A phenylalanine juts from a loop just beyond a greasy helix in the target, a bulb-type lectin domain-containing protein from Corallococcus. The starting design, a helical minibinder of 91 residues, surrounded that ring and also reached the neighbouring strands. All the structures and binding outcomes described here were computed, and none was measured.

Target sequence: MNRNETRTWRLSKAVVLGLLAFDLAACGPALEEGSSTPAEGGDSARSDSEAQSQTQQELEDSSKTWSPPPAPTGCGFMYANQGLSRGQRLYSCDGRFWLDMQFDGNLVLRQGAVTLWHSRTHGTAAVGAVMQGDGNFVIYTSEPRALWNSGTYGYSGAYLTVQNDGNMVIRTSRGGAIWHTQTGGR

Starting design: MSKVARLVKDLSKDQVKDVILSFFFNIVEHRFPGELQAGNKELLRQVKEKSEILSEMSESLSMDEMVEMLEIMVEAAGEELFERAVKQVRQ

The predicted pose of the binder on its target:
């Protein structure tokens, strides 16, 4: 853990209730100012599946730890160079299925209370999952160290879907399925 | 012992953190069905900000304090969404 500034939290009812209060009144229909486009050539310079390291960005105080890229902004799709940090989810567009990057390090596909698939990475130091530009979907620790992967490298621009039928699928940029959980038909 | 405490008593601290977050997202999904998946940018911004705060809180709180947080959340949002979160974490 590389946080240099530690917040000290004290539990308060007002803080908890404030976290449950959302302010969405009349916020307007600007769904996407920069419009989300499928990332085709995010060009992650990750080397191989053993231990992938990212090209270090030199624009600010460099952290030596890895963290996942931003989560998808919409439903059902995770494009190249998007990911999930612990505590984040990707829902199917009908909302019935969701892919959860859990705090215990497990990545879990669910329908309500039913676990459909999981990465078996519970109890590990996983900090997130990433759909890489090379087509591989990988769960990493902060060093980084790969703990699980889909084995789909070599398919540049591949993307992950959480479908309304309960299947989770990695597809090539042309739409062909190259990996899936076999959890459809629901 | 409260119903909340009883339902999470055999979970690890990390699992209780997952219950807190799953419950929060169940509340969001219930109140704003489909909006995160549709790409509502303002809701997504608030949800990400609040979930980061919840994550930081749960990492610094004791088990008893996390149970108290869950009790506050249940009072505000109801038991059904909480019980769903417990089931989701237990797999």
């Amino acid at each position: 853990m590389n946080r240099n500034e530690t917040r000290t939290w004290r539990l308060s009812k007002a803080v908890v209730l404030g976290l449950l209060a959302f302010d969405l009144a009349a916020c307007g229909p600007a769904l996407e100012e920069g419009s989300s486009t499928p990332a085709e050539g995010g060009d992650s310079a990750r080397s191989d599946s053993e231990a992938q390291s990212q090209t270090q960005q030199e624009l600010e105080d460099s952290s030596k730890t890895w963290s996942p890229p931003p989560a998808p902004t919409g439903c059902g799709f995770m494009y190249a160079n998007q990911g999930l940090s612990r505590g984040q989810r990707l829902y199917s567009c009908d909302g019935r299925f969701w892919l959860d990057m859990q705090f215990d390090g497990n990545l879990v596909l669910r329908q309500g209370a039913v676990t459909l698939w999981h990465s078996r990475t519970h109890g590990t130091a996983a900090v997130g999952a990433v759909m890489q530009g090379d087509g591989n979907f990988v769960i990493y620790t902060s060093e980084p160290r790969a703990l699980w992967n889909s084995g789909t490298y070599g398919y540049s621009g591949a993307y992950l879907t959480v479908q309304n039928d309960g299947n989770m699928v990695i597809r090539t940029s042309r739409g062909g399925a190259i990996w899936h959980t076999q959890t459809g038909g629901r | 012992m409260s119903k909340v405490a009883r339902l999470v008593k055999d979970l690890s601290k990390d699992q209780v953190k997952d219950v807190i977050l799953s419950f929060f997202f169940n509340i969001v999904e219930h109140r704003f069905p489909g909006e995160l998946q549709a790409g509502n940018k303002e809701l997504l911004r608030q949800v990400k900000e609040k979930s980061e705060i919840l994550s930081e809180m749960s990492e610094s709180l004791s088990m008893d304090e996390m149970v108290e947080m869950l009790e506050i959340m249940v009072e505000a949002a109801g038991e059904e969404l909480f019980e769903r979160a417990v089931k989701q974490v237990r797999q």

The ring was target F22, and the helix carried target V15, V16, L17, L19 and L20. Along the strands lay a more polar patch, around target Q102, F103 and D104. Each variant was built on the best design so far and compared with it.

The first variant replaced I with F at position 72, in the binder's fourth helix, and computed binding stayed about level. Isoleucine had lain against target K13, V16 and L17. The ring traded L17 for S12, while the pose shifted and the salt bridge from binder E56 to target R7 disappeared. The starting design was retained.

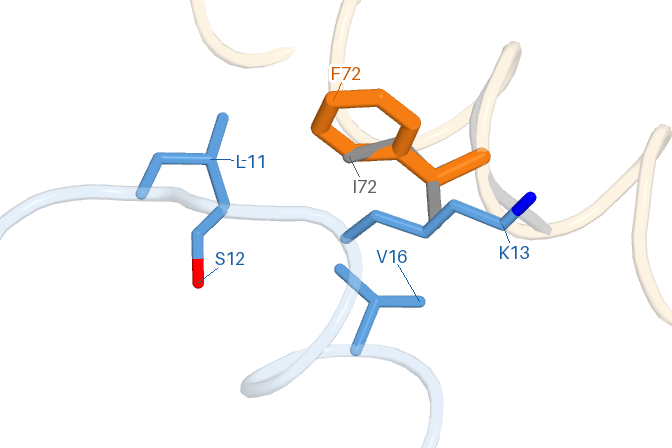
I to F at position 72 near target K13 and V16, with the old side chain gray, the new one orange and target residues blue. The close-ups each come from a single predicted structure, whose polar contacts are dashed; the text counts only contacts that most of the models share.

With K to F at position 50, in the third helix, computed binding went down sharply. The lysine had rested on target L19 and F22 and hydrogen-bonded to the backbone of G18 and A21. Its amino group probably capped the end of the target helix, which phenylalanine cannot do. No reliable pose emerged, and the lysine stayed.

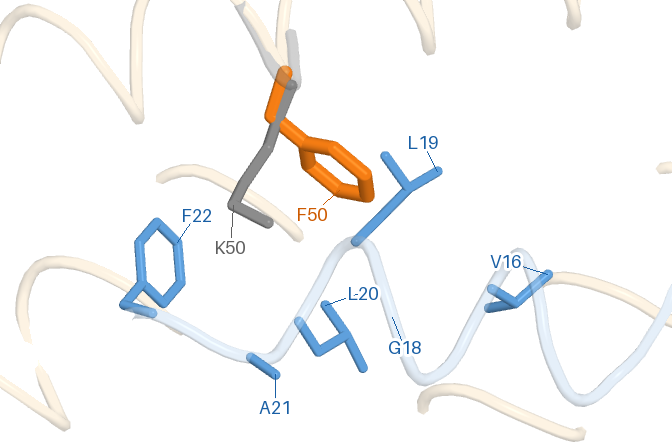
K to F at position 50, overlaid on the earlier pose beside target G18, L19, A21 and F22.

Combining R to K at position 31, N to T at 40, Q to M at 46 and K to H at 87 made little difference to computed binding. Binder K31 preserved arginine's hydrogen bond to the backbone of target L20. M46 gave up glutamine's bond to the backbone of target D23 but lay against F22 and L24, perhaps in compensation. Positions 40 and 87 stayed clear of the target. None was kept.

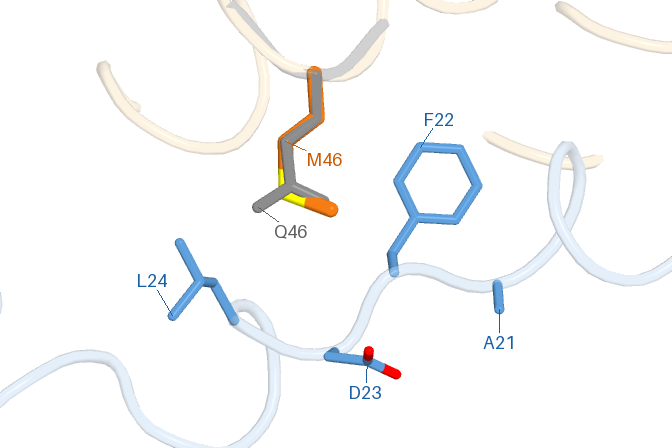
Q to M at position 46 beside target F22, D23 and L24.

After F to Y at position 25, in the second helix, the design was expected to bind about as before. Phenylalanine had leaned on target R89, whereas tyrosine found no lasting partner in a shifted pose. The contacts did not explain the even result, and the replacement was dropped.

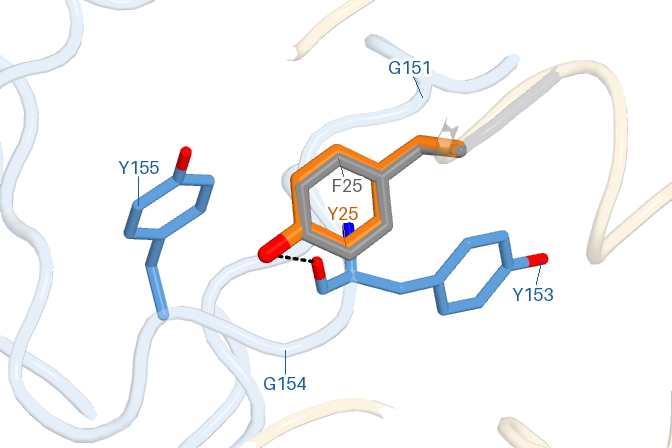
F to Y at position 25, with target Y153 and Y155.

A variant carrying L to D at position 36, L to W at 44, V to A at 47 and E to V at 59 was expected to be a weaker binder. It yielded no dependable pose. Only V47 had made steady contact, with target F22, so shrinking it may have loosened that pocket, although the other replacements could have contributed. The starting design remained the best design so far.

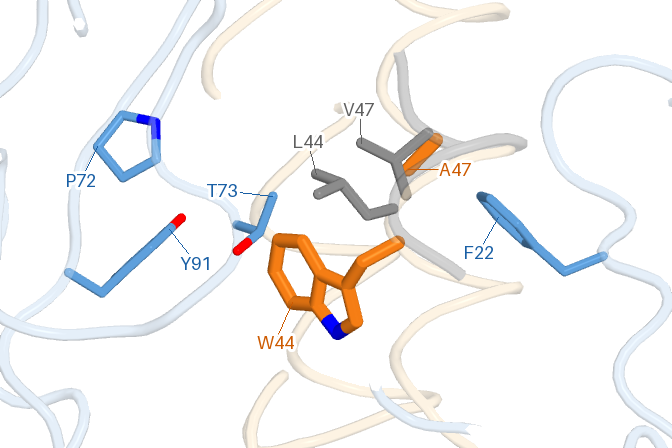
L to W at position 44 and V to A at 47, overlaid on the earlier pose with target F22 and Y91.

Computed binding went up with S to N at position 22, in the second helix. Serine had no regular partner, while asparagine just grazed target Q102 and R110. The pose moved, and binder S55 gained a hydrogen bond to the backbone of target G87, so the benefit may have come from reseating the binder. This became the best design so far.

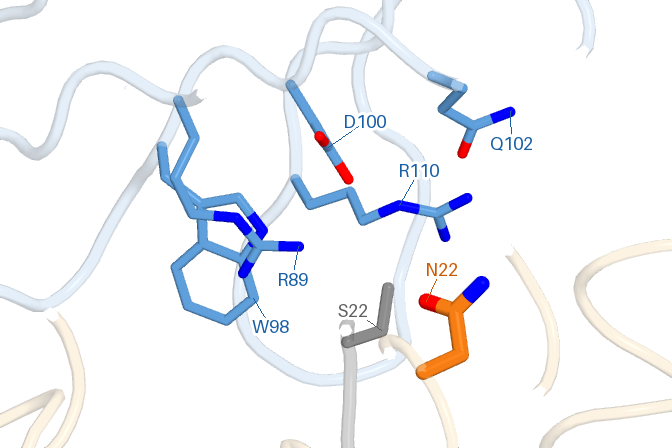
S to N at position 22 near target Q102 and R110.

Replacing L with M at position 61, in a binder loop, left computed binding essentially unchanged. The side chain exchanged one hydrophobic partner, target L11, for another, W9. Binder E65 and the backbone of S60 also engaged target R7, to no evident benefit. Leucine stayed.

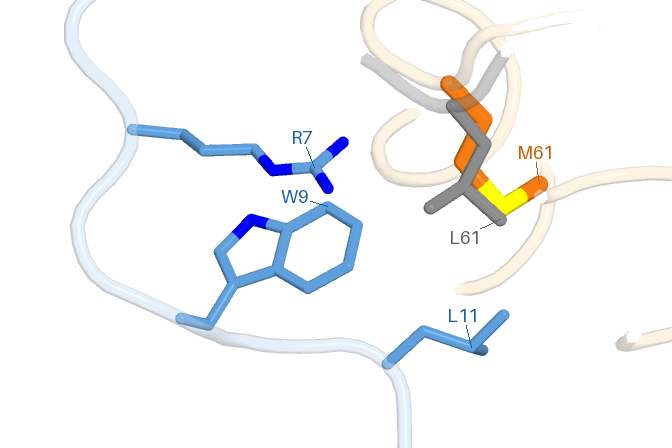
L to M at position 61 among target R7, W9 and L11.

Together, D to E at position 14, L to A at 44, K to E at 48 and Q to E at 88 sent computed binding down. Binder D14 had formed a salt bridge with target R86 and touched F103, L44 and K48 had rested on target Y91, and Q88 had brushed A113. The pose shifted and all these contacts vanished. The set was discarded.

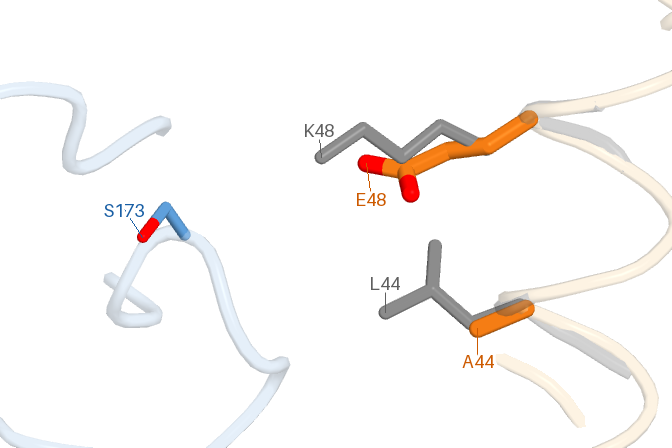
K to E at position 48 and L to A at 44, with target S173.

On its own, D to E at position 14 left computed binding much the same, and was not kept. Glutamate still touched target F103 but lost the bridge to R86. That bridge therefore seemed dispensable, and the preceding decline probably involved the other replacements.

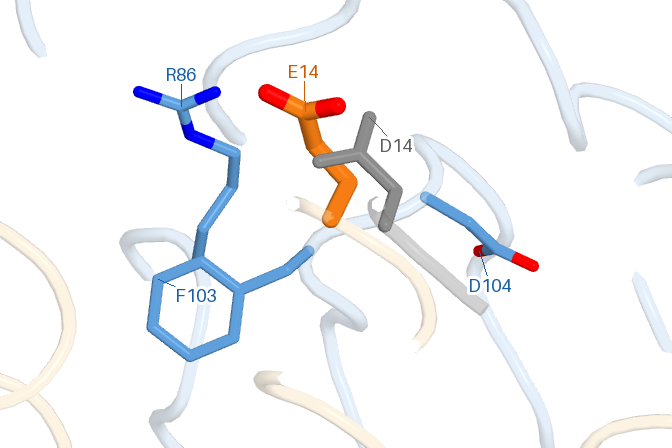
D to E at position 14 near target R86 and F103.

A weaker binder was expected from D to Q at position 18, N to G at 22, M to Q at 57 and E to N at 68. Binder D18 had hydrogen-bonded to the backbone of target F103 and D104, but glutamine only touched Q102. Glycine reached nothing, Q57 left target W9 and V15 for L11, and N68 scarcely met L11. The pose shifted, no single cause could be separated, and none was adopted.

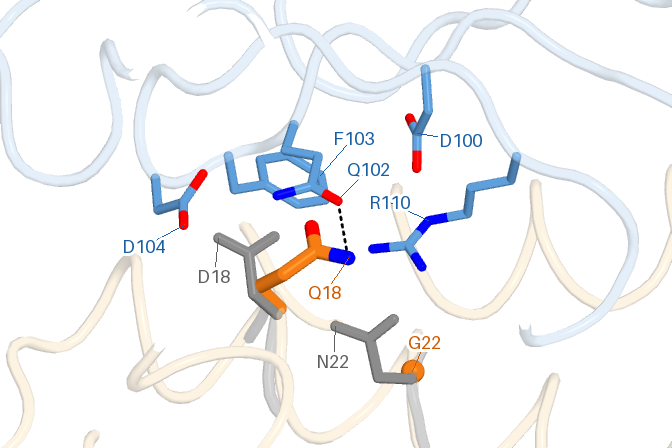
D to Q at position 18 and N to G at 22, near target Q102, F103, D104 and R110.

Computed binding also went down with D to E at position 18, F to T at 32, S to V at 60 and I to Q at 72. In a shifted pose, binder E18 kept the bond to the backbone of target F103, and V60 settled against R7. T32 lost target F22, and Q72 lost L17 while bonding to the backbone of K13. Thinner hydrophobic cover was a plausible cause, and the variant was set aside.

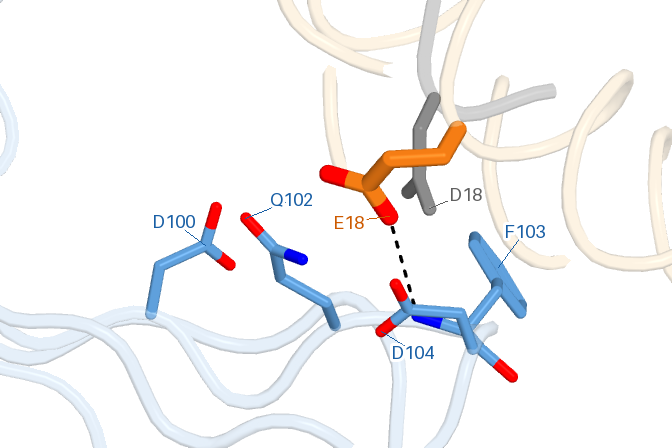
D to E at position 18 beside target D100, Q102, F103 and D104.

The variant with D to E at position 14, D to N at 18, F to Y at 25 and V to A at 47 was expected to bind more weakly. The pose changed, leaving binder E14 and N18 without partners. Y25 moved to target C93, and A47 hardly reached F22. Since the first and third replacements had been neutral alone, positions 18 and 47 were the likelier causes. Nothing was carried forward.

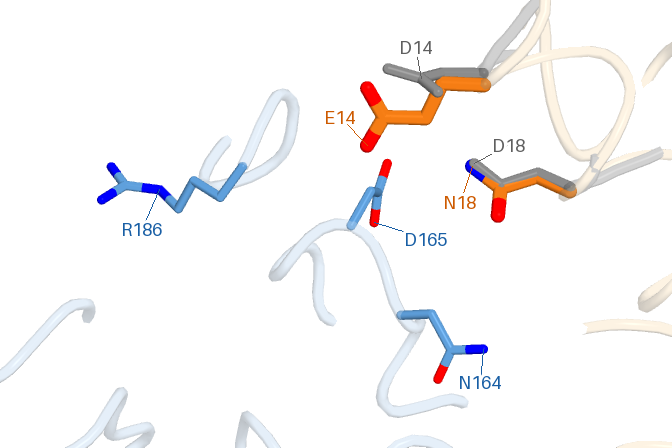
D to N at position 18 and D to E at 14, with target N164, D165 and R186.

N to M at position 40, V to W at 47, M to F at 57 and Q to L at 91 drove computed binding far down. Binder N40 and Q91 had only skimmed the target, but V47 had fitted against target F22, and M57 against W9 and V15. Rigid rings may have crowded those sites, although no trustworthy pose was available to show it. These replacements were dropped.

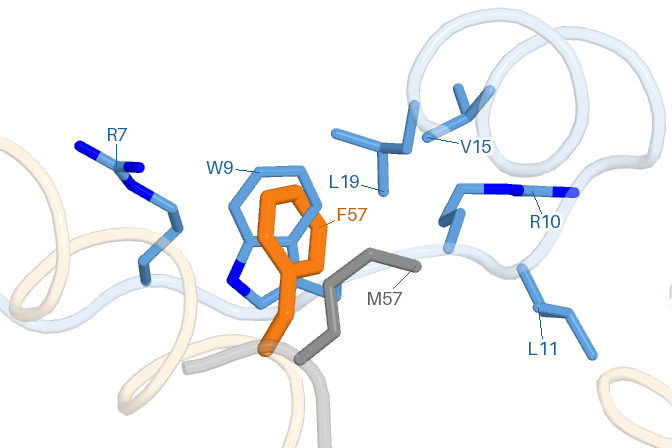
M to F at position 57, overlaid on the earlier pose near target W9, V15 and L19.

With D to E at position 18, N to M at 22, F to Y at 25 and E to R at 68, the design was expected to be a much stronger binder. Binder E18 lay along target Q102, F103 and D104, still bonded to the F103 backbone. M22 reached target A113, and Y25 left R89 to nestle among W98, R110, G112 and A113. R68 kept the contact with target L11. Tyrosine and glutamate had each appeared before without a gain, so the combination may have mattered. All four were kept in the new best design so far.

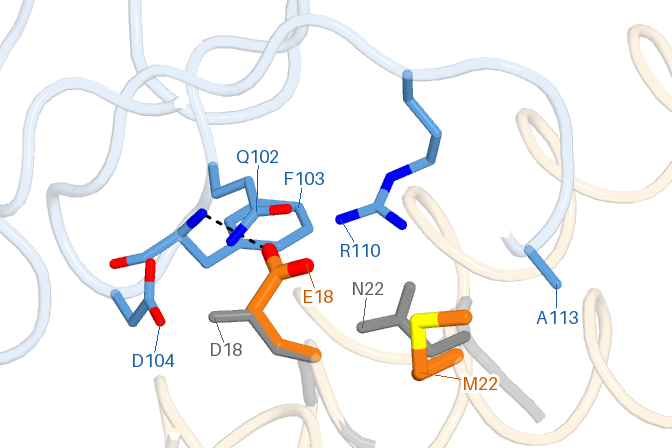
D to E at position 18 and N to M at 22, near target Q102, F103, D104 and A113.

Changing E to N at position 18 then made computed binding go down steeply. Asparagine held none of glutamate's contacts, the pose shifted, and binder M22 and Y25 lost target A113 and R110 respectively. Despite the nearby negative charges of target D100 and D104, a carboxylate seemed to suit this spot, probably by accepting a backbone hydrogen bond. Glutamate stayed.

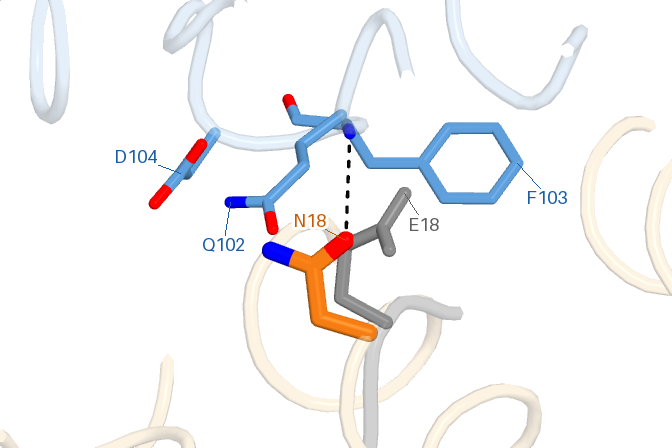
E to N at position 18, with target Q102, F103 and D104.

The best design overall differed from the start in carrying E18, M22, Y25 and R68. It was expected to be a far stronger binder, with a confidently modelled interface.

Final design: MSKVARLVKDLSKDQVKEVILMFFYNIVEHRFPGELQAGNKELLRQVKEKSEILSEMSESLSMDEMVRMLEIMVEAAGEELFERAVKQVRQ

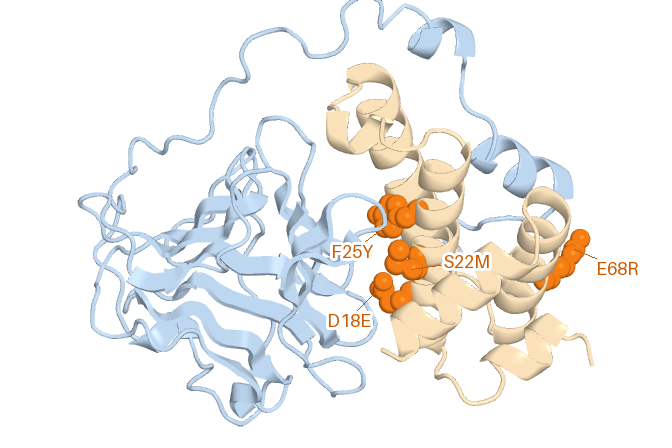
The final complex, with the target pale blue, the binder pale orange and side chains that differ from the start as orange spheres.

Overall, the predictions favored a hydrophobic cradle for target F22, built from binder F24, V28, F32, L43 and V47, with I53, L54, M57, M69, I72 and M73 along the target helix and nearby W9. They favored lysine at binder position 50, bonded to the backbone at that helix's end, and an acidic residue at 18, bonded to the backbone of target F103. M22 and Y25 suited the patch around target A113 and W98, though only as part of a combination. The clearest things to avoid were phenylalanine at 50 and asparagine at 18. Resizing V47 or making positions 32, 57 and 72 polar also accompanied weaker predicted binding, but always alongside other replacements.